# Designing a nanobody against a Paenibacillus DUF7674 protein

A mostly helical surface that mixes greasy and aromatic side chains with acidic ones poses a chemical problem: a binder must cover the nonpolar patches without leaving nearby polar groups short of partners. Here that surface belongs to a DUF7674 family protein from Paenibacillus, and the binder is a 119-residue nanobody.

Target sequence: MIQKEQVMDMIIKACLSYKNRYSIYLKDNYEVGEERLLYVDITDFIDHMFERYQKRCIEELDKVFDCIEELHLNGDDYVKEWATIGFLEIFRTNYYERILSLMNLIFI

Starting nanobody: QVQLQESGGGLVQAGGSLRLSCAASGSTSGIFLMGWYRQAPGKLRELVAAIIDLGKADYADSVKGRFTISRDNAKNTVYLQMNSLKAEDTAVYYCNAYRREGYGGDHYWGQGTQVTVSS

Here is the predicted structure of the unmutated complex.
């Protein structure tokens, strides 16, 4: 099962544009070997995603939501819950197509 | 804007307990995440605990089993119950809130409250 420590590496594989920002975020918020607080970490990633949408960079969105689905299906109990009430609840929707449609409407 | 007011800090003996509170005021609708950071002299500020509006919480390893974060959404207030306090818990504790705005959000910080644990 996918464990908490693997989550952000999987997110970065789906959203390569976040990689450099995440490195800075880690240096600012964690010391080496500290356990991650993913409900805090998600706020930085969400801000990155919305900044990308403002610039009409939507190519990674499908991969990100595929990654979230994988975390929900194959994660441990913490990771499964984080994928739903952490990540998906920020968008205030439970439907993949609905989230994508909303983001496309914001993007003019 | 959001203003955060911490209370509940003080001096306590090792093994004792304290309860911190942080009340949010101002434009409080849309606060998704509230949490606590701490900073000891000569150290970097570190994450302690955080809780989302639906009540799920994260804890740093150093405080798991000893600290409990809770939230009253009706009062826009977050609490940190600190039990079994140790000297290494001595720090200024800062409240933080993340409020969603438009396509992202903003973080807001309190002024901090001192917690001192004596042996």

Numbering runs sequentially along each chain, not by an antibody scheme. All structures, and all verdicts on whether binding improves, weakens or holds, are computed rather than measured. Each candidate is compared with the reference, the best design up to that point.

## CDR3 and CDR1 against the helices

Q: What follows from changing the binder's glycine 104 to arginine in CDR3?

A: A predicted gain, making this the reference. Gly104 only grazes target Asp47 and Phe50, and arginine finds no lasting partner. Binder Phe32 gains contact with target Gly86, while binder Gly105 loses a backbone hydrogen bond to Asp47. These contacts do not clearly explain the gain.

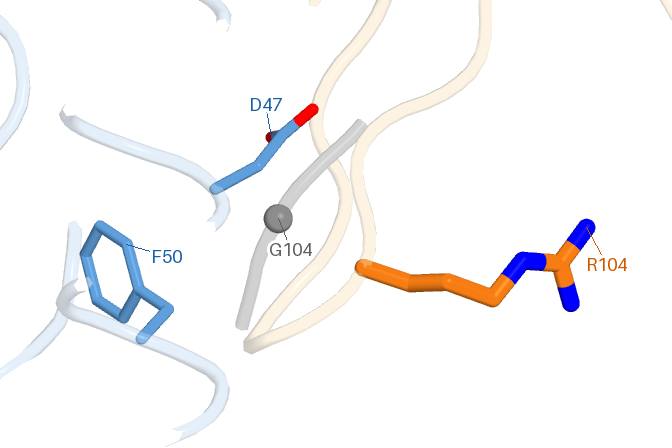
Glycine 104 to arginine near target Asp47 and Phe50, with the old side chain gray, the new one orange and target residues blue. Each close-up shows one of several predicted models, with close polar atoms joined by dashes; a bond that most other predictions lack is treated as absent in the text.

Q: How do tyrosine 98 to serine and arginine 100 to valine, both in CDR3, fare together?

A: They come out far behind in the prediction. Tyr98 rests on target Thr43 and Asp47 and hydrogen-bonds to the latter; serine hardly reaches Thr43. Valine keeps Arg100's contact with target Phe50 but loses Ile46 and a salt bridge to Asp47. Both shorter side chains abandon that carboxylate, a plausible cost.

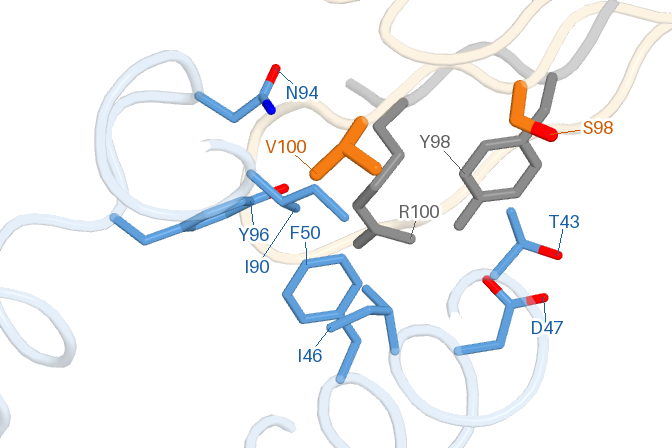
Tyrosine 98 to serine and arginine 100 to valine, with target Thr43, Ile46, Asp47 and Phe50.

Q: What about phenylalanine 32 to tyrosine in CDR1, with arginine 100 to tyrosine?

A: The pair is superior by the score and is carried forward. Tyr32 still lies against target Gly86 and Ile90, adding a hydrogen bond to the Gly86 backbone. Tyr100 gives up the salt bridge but spans target Phe50 and Ile90, a nonpolar patch suited to a ring. Binder His107 now hydrogen-bonds to Asp47. Either substitution could be responsible.

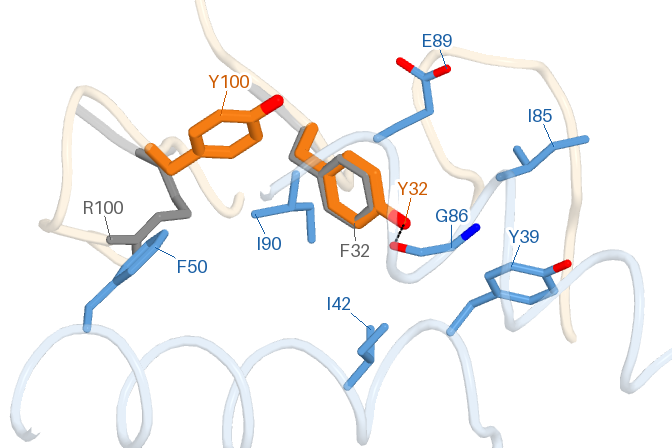
Phenylalanine 32 to tyrosine and arginine 100 to tyrosine, with target Phe50, Gly86 and Ile90.

Q: What if CDR3 takes tyrosine 98 to phenylalanine and tyrosine 103 to phenylalanine?

A: The predicted loss is large. Phe98 keeps its packing but cannot hydrogen-bond to target Asp47, and binder His107 loses that partner too. Phe103 stays on target Tyr53 but leaves Phe50, Asn94 and Tyr95. Stranding the carboxylate may be costly, though the two effects are not separated.

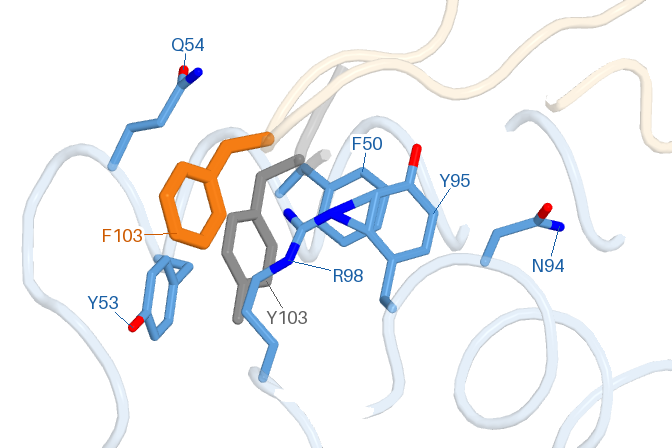
Tyrosine 103 to phenylalanine, with target Phe50, Tyr53, Gln54 and Asn94.

## CDR2 at the target's loop edge

Q: How does aspartate 58 to methionine, in CDR2, compare?

A: It is far inferior by the score, with no reliable docking position. Asp58 hydrogen-bonds to target Tyr78 and to the backbone of Leu38 and Tyr39. Methionine has no side-chain oxygens for that network, which probably anchors the binder.

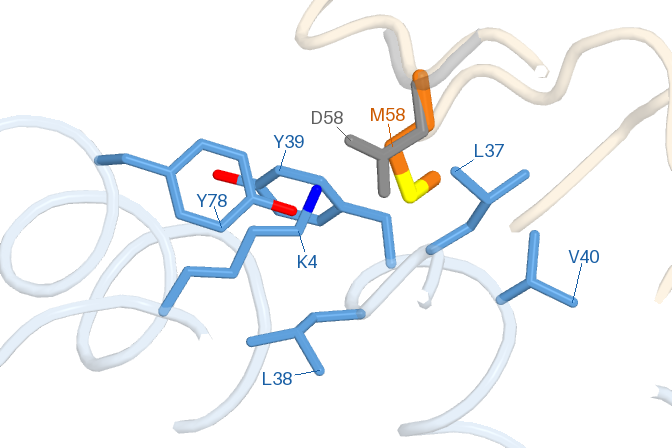
Aspartate 58 to methionine, overlaid on the reference pose, with target Leu38, Tyr39 and Tyr78.

## CDR3 around target Asp47 and Phe50

Q: What happens with tyrosine 100 to arginine and arginine 104 to glycine?

A: Restoring these starting residues brings a predicted loss. Arg100 leaves target Phe50 and Ile90, bonding to the Glu89 backbone but nearing the like-charged Arg92. Position 104 makes only glancing contact either way. Lost aromatic packing may contribute.

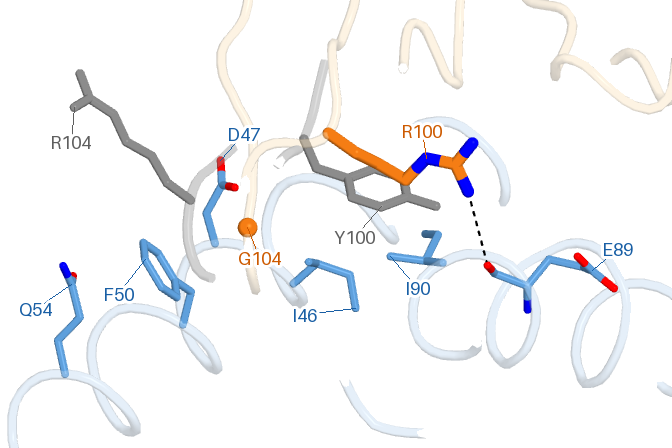
Tyrosine 100 to arginine and arginine 104 to glycine, with target Phe50, Glu89 and Ile90.

Q: And tyrosine 103 to phenylalanine with arginine 104 to tyrosine?

A: The prediction is about level, so the reference stays. Phe103 loses the hydrogen bond to target Asn94 but retains Phe50, Tyr53 and a backbone bond to Gln54. Tyr104 settles against Gln54, which arginine only brushed. The hydroxyl at 103 seems dispensable here, unless new contacts compensate.

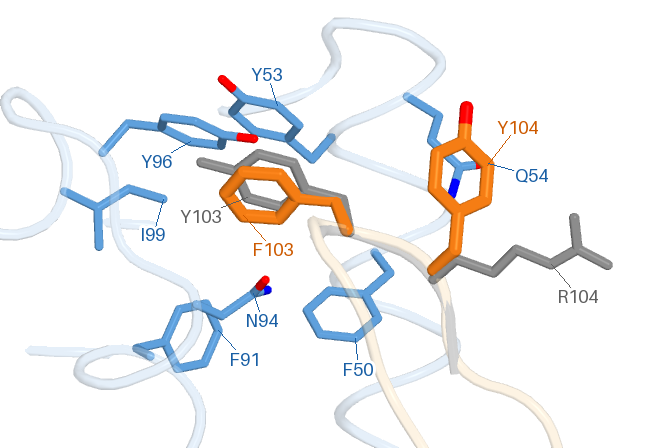
Tyrosine 103 to phenylalanine and arginine 104 to tyrosine, with target Phe50, Tyr53, Gln54 and Asn94.

Q: What does tyrosine 98 to alanine do?

A: It falls far behind in the prediction, and the complex cannot be modelled with confidence. A methyl group can neither cover target Thr43 nor hydrogen-bond to Asp47. Made alone, this substitution shows that Tyr98 matters to the prediction.

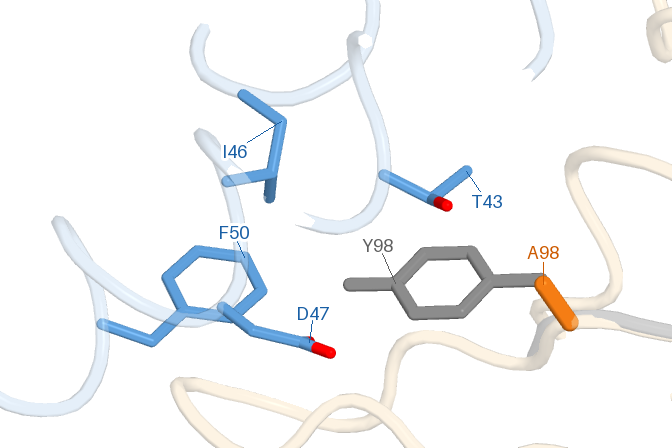
Tyrosine 98 to alanine, overlaid on the reference pose, with target Thr43 and Asp47.

Q: How do tyrosine 100 to tryptophan and tyrosine 103 to arginine perform?

A: They give a large predicted loss. Trp100 extends its packing to target Ile46 and Asn94, but Arg103 forfeits the contacts with Phe50, Tyr53 and Gln54 and approaches target Arg98. Repulsion in place of ring packing is a likely, though unisolated, cause.

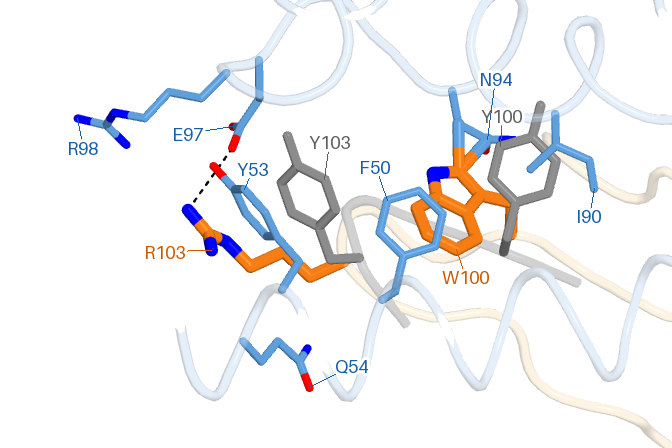
Tyrosine 100 to tryptophan and tyrosine 103 to arginine, with target Phe50, Tyr53, Ile90 and Arg98.

## Contacts across the three loops

Q: What comes of tyrosine 32 to threonine with tyrosine 98 to glutamine?

A: The candidate is much inferior by the score, and its placement is uncertain. Both new residues can hydrogen-bond, but they probably lack the reach and flat surface that the tyrosines offer target Gly86, Ile90, Thr43 and Asp47.

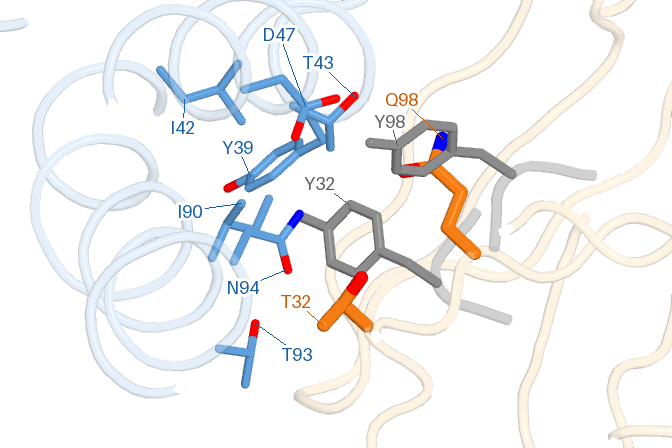
Tyrosine 32 to threonine and tyrosine 98 to glutamine, with target Thr43, Asp47 and Ile90.

Q: What about aspartate 58 to asparagine with tyrosine 103 to arginine?

A: This lands far behind in the prediction, without a trustworthy pose. Asparagine swaps an accepting oxygen for a donor, perhaps disturbing the bonds to the target backbone. Arg103 also appeared in an earlier large loss, so the blame cannot be assigned.

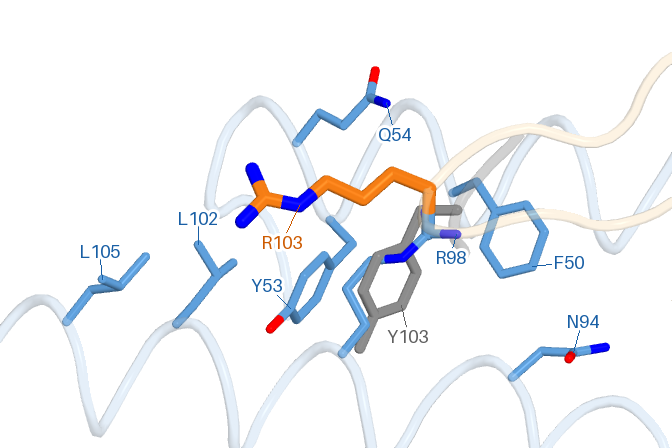
Tyrosine 103 to arginine, with target Phe50, Tyr53, Gln54 and Arg98.

Q: How does tyrosine 32 to lysine fare alongside aspartate 58 to leucine?

A: The predicted loss is large, and no dependable binding position emerges. Lysine removes the ring from target Gly86 and Ile90. Leucine resembles aspartate in shape but cannot hydrogen-bond to Leu38, Tyr39 or Tyr78. Either could suffice.

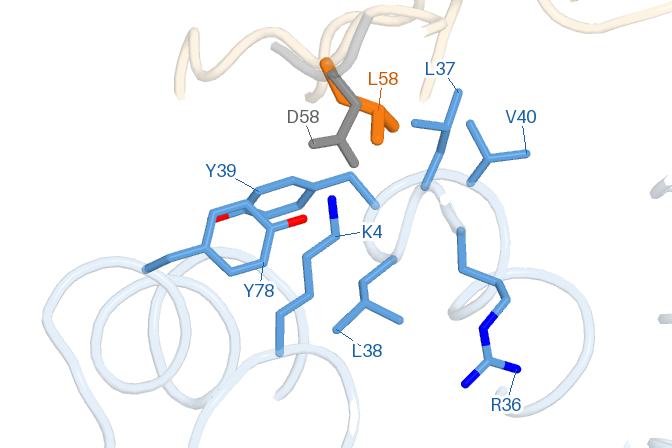
Aspartate 58 to leucine, overlaid on the reference pose, with target Leu38, Tyr39 and Tyr78.

Q: What results from isoleucine 52 to valine in CDR2, with tyrosine 98 to threonine?

A: The pair is inferior by the score. Val52 keeps target Tyr39 but loses Ile85, while Thr98 skims Thr43 and misses Asp47. Both smaller residues cover less surface. The contacts do not explain why this loss is milder than others involving position 98.

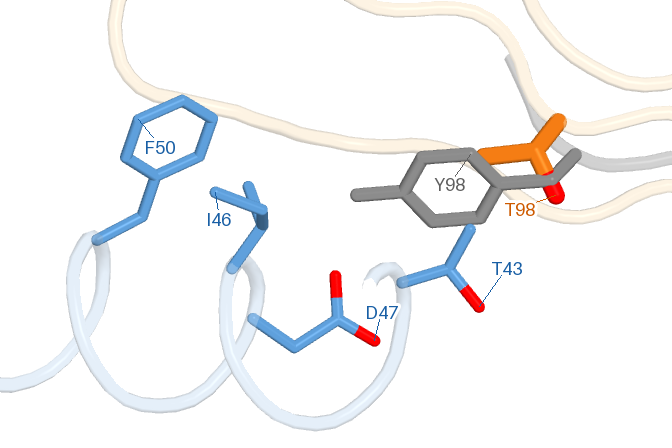
Tyrosine 98 to threonine, with target Thr43 and Asp47.

Q: What about lysine 56 to alanine in CDR2, with tyrosine 103 to phenylalanine?

A: This candidate comes out ahead in the prediction and becomes the reference. Ala56 keeps target Tyr39 but gives up Ile85 and a salt bridge to Glu81. Phe103 retains target Phe50, Tyr53, Asn94 and the backbone bond to Gln54, losing Tyr95 and the Asn94 hydrogen bond. The lost interactions appear expendable, but the contacts reveal no source for the gain.

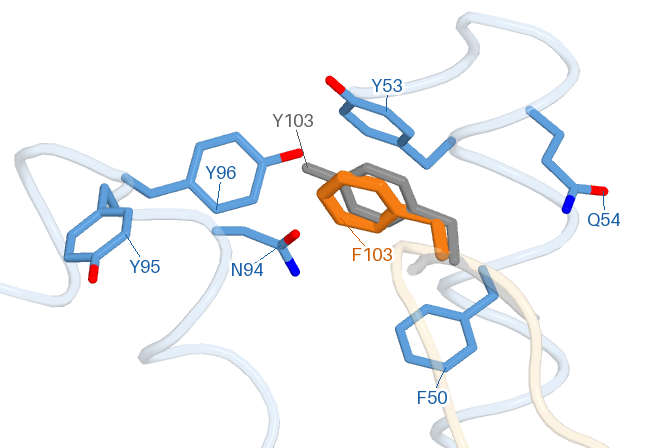
Tyrosine 103 to phenylalanine, with target Phe50, Tyr53, Gln54 and Asn94.

## Binder residues facing target Asp47 and Tyr39

Q: What if CDR3 takes phenylalanine 103 to tyrosine and glycine 105 to arginine?

A: A large predicted loss follows. Arg105 forms a salt bridge with target Asp47, which glycine merely grazed, but binder Tyr98 loses its packing there and Tyr103 leaves target Phe50 and Tyr53. Since earlier references accommodate Tyr103, the bulky arginine may be displacing the loop.

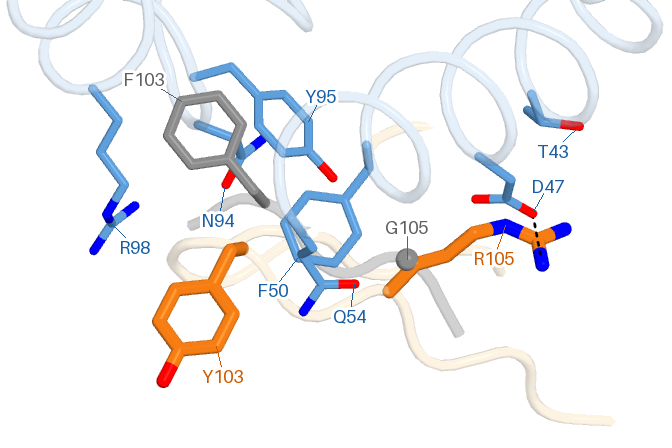
Phenylalanine 103 to tyrosine and glycine 105 to arginine, with target Asp47, Phe50 and Gln54.

Q: How does histidine 107 to asparagine, in CDR3, compare?

A: It comes out behind in the prediction. His107 hydrogen-bonds to target Asp47, whereas asparagine holds no steady contact, perhaps because it is shorter. Binder Leu33 also loses target Thr43.

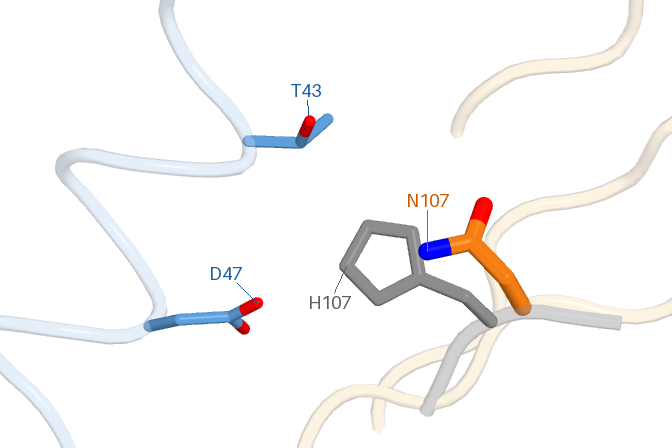
Histidine 107 to asparagine, with target Thr43 and Asp47.

Q: What does aspartate 58 to glutamate do?

A: It is inferior by the score. Glutamate preserves the hydrogen bonds to target Leu38, Tyr39 and Tyr78, but no longer packs against Tyr78, and binder Leu33 loses Thr43. The carboxylate seems to suit the site, while the extra methylene may spoil the spacing.

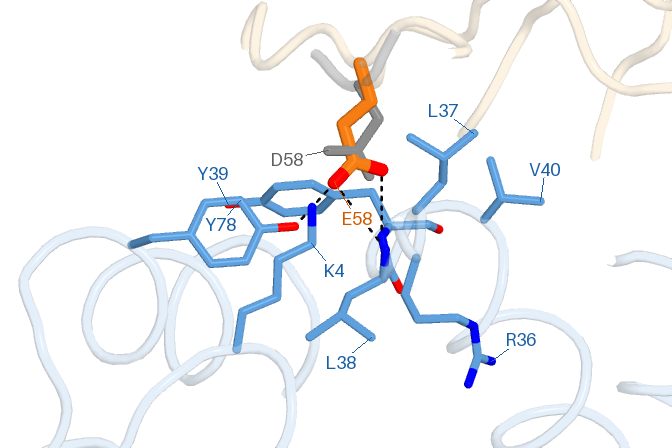
Aspartate 58 to glutamate, with target Leu38, Tyr39 and Tyr78.

## What this target wants

The best design overall carries Tyr32, Ala56, Tyr100, Phe103 and Arg104. It comes out far ahead of the start in the prediction, with a confidently modelled interface.

Final nanobody: QVQLQESGGGLVQAGGSLRLSCAASGSTSGIYLMGWYRQAPGKLRELVAAIIDLGAADYADSVKGRFTISRDNAKNTVYLQMNSLKAEDTAVYYCNAYRYEGFRGDHYWGQGTQVTVSS

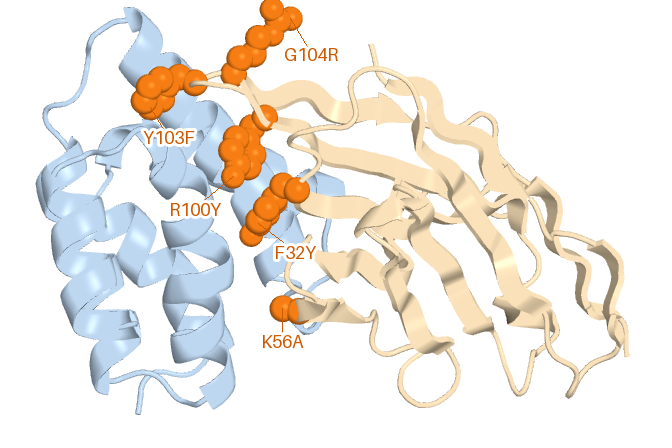
The final complex, with the target pale blue, the binder pale orange and side chains that differ from the start as orange spheres.

The predictions favor a short carboxylate, binder Asp58, against the target's Leu38 and Tyr39 backbone and Tyr78. They also favor binder Tyr98 and His107 as hydrogen-bond partners for target Asp47. Binder Leu33, Leu47, Ile52 and Leu54 provide nonpolar packing around target Tyr39, Val40 and Ile85.

Aromatic rings at binder positions 32, 100 and 103 cover target Gly86, Ile90, Phe50 and Tyr53, although their support comes from paired substitutions. Position 103 accepts tyrosine or phenylalanine, and position 56 needs no charge.

The predictions argue against replacing Asp58 or Tyr98, and against the candidates with arginine at 103 or 105. On this surface, an added salt bridge appears to be a poor trade for established ring packing.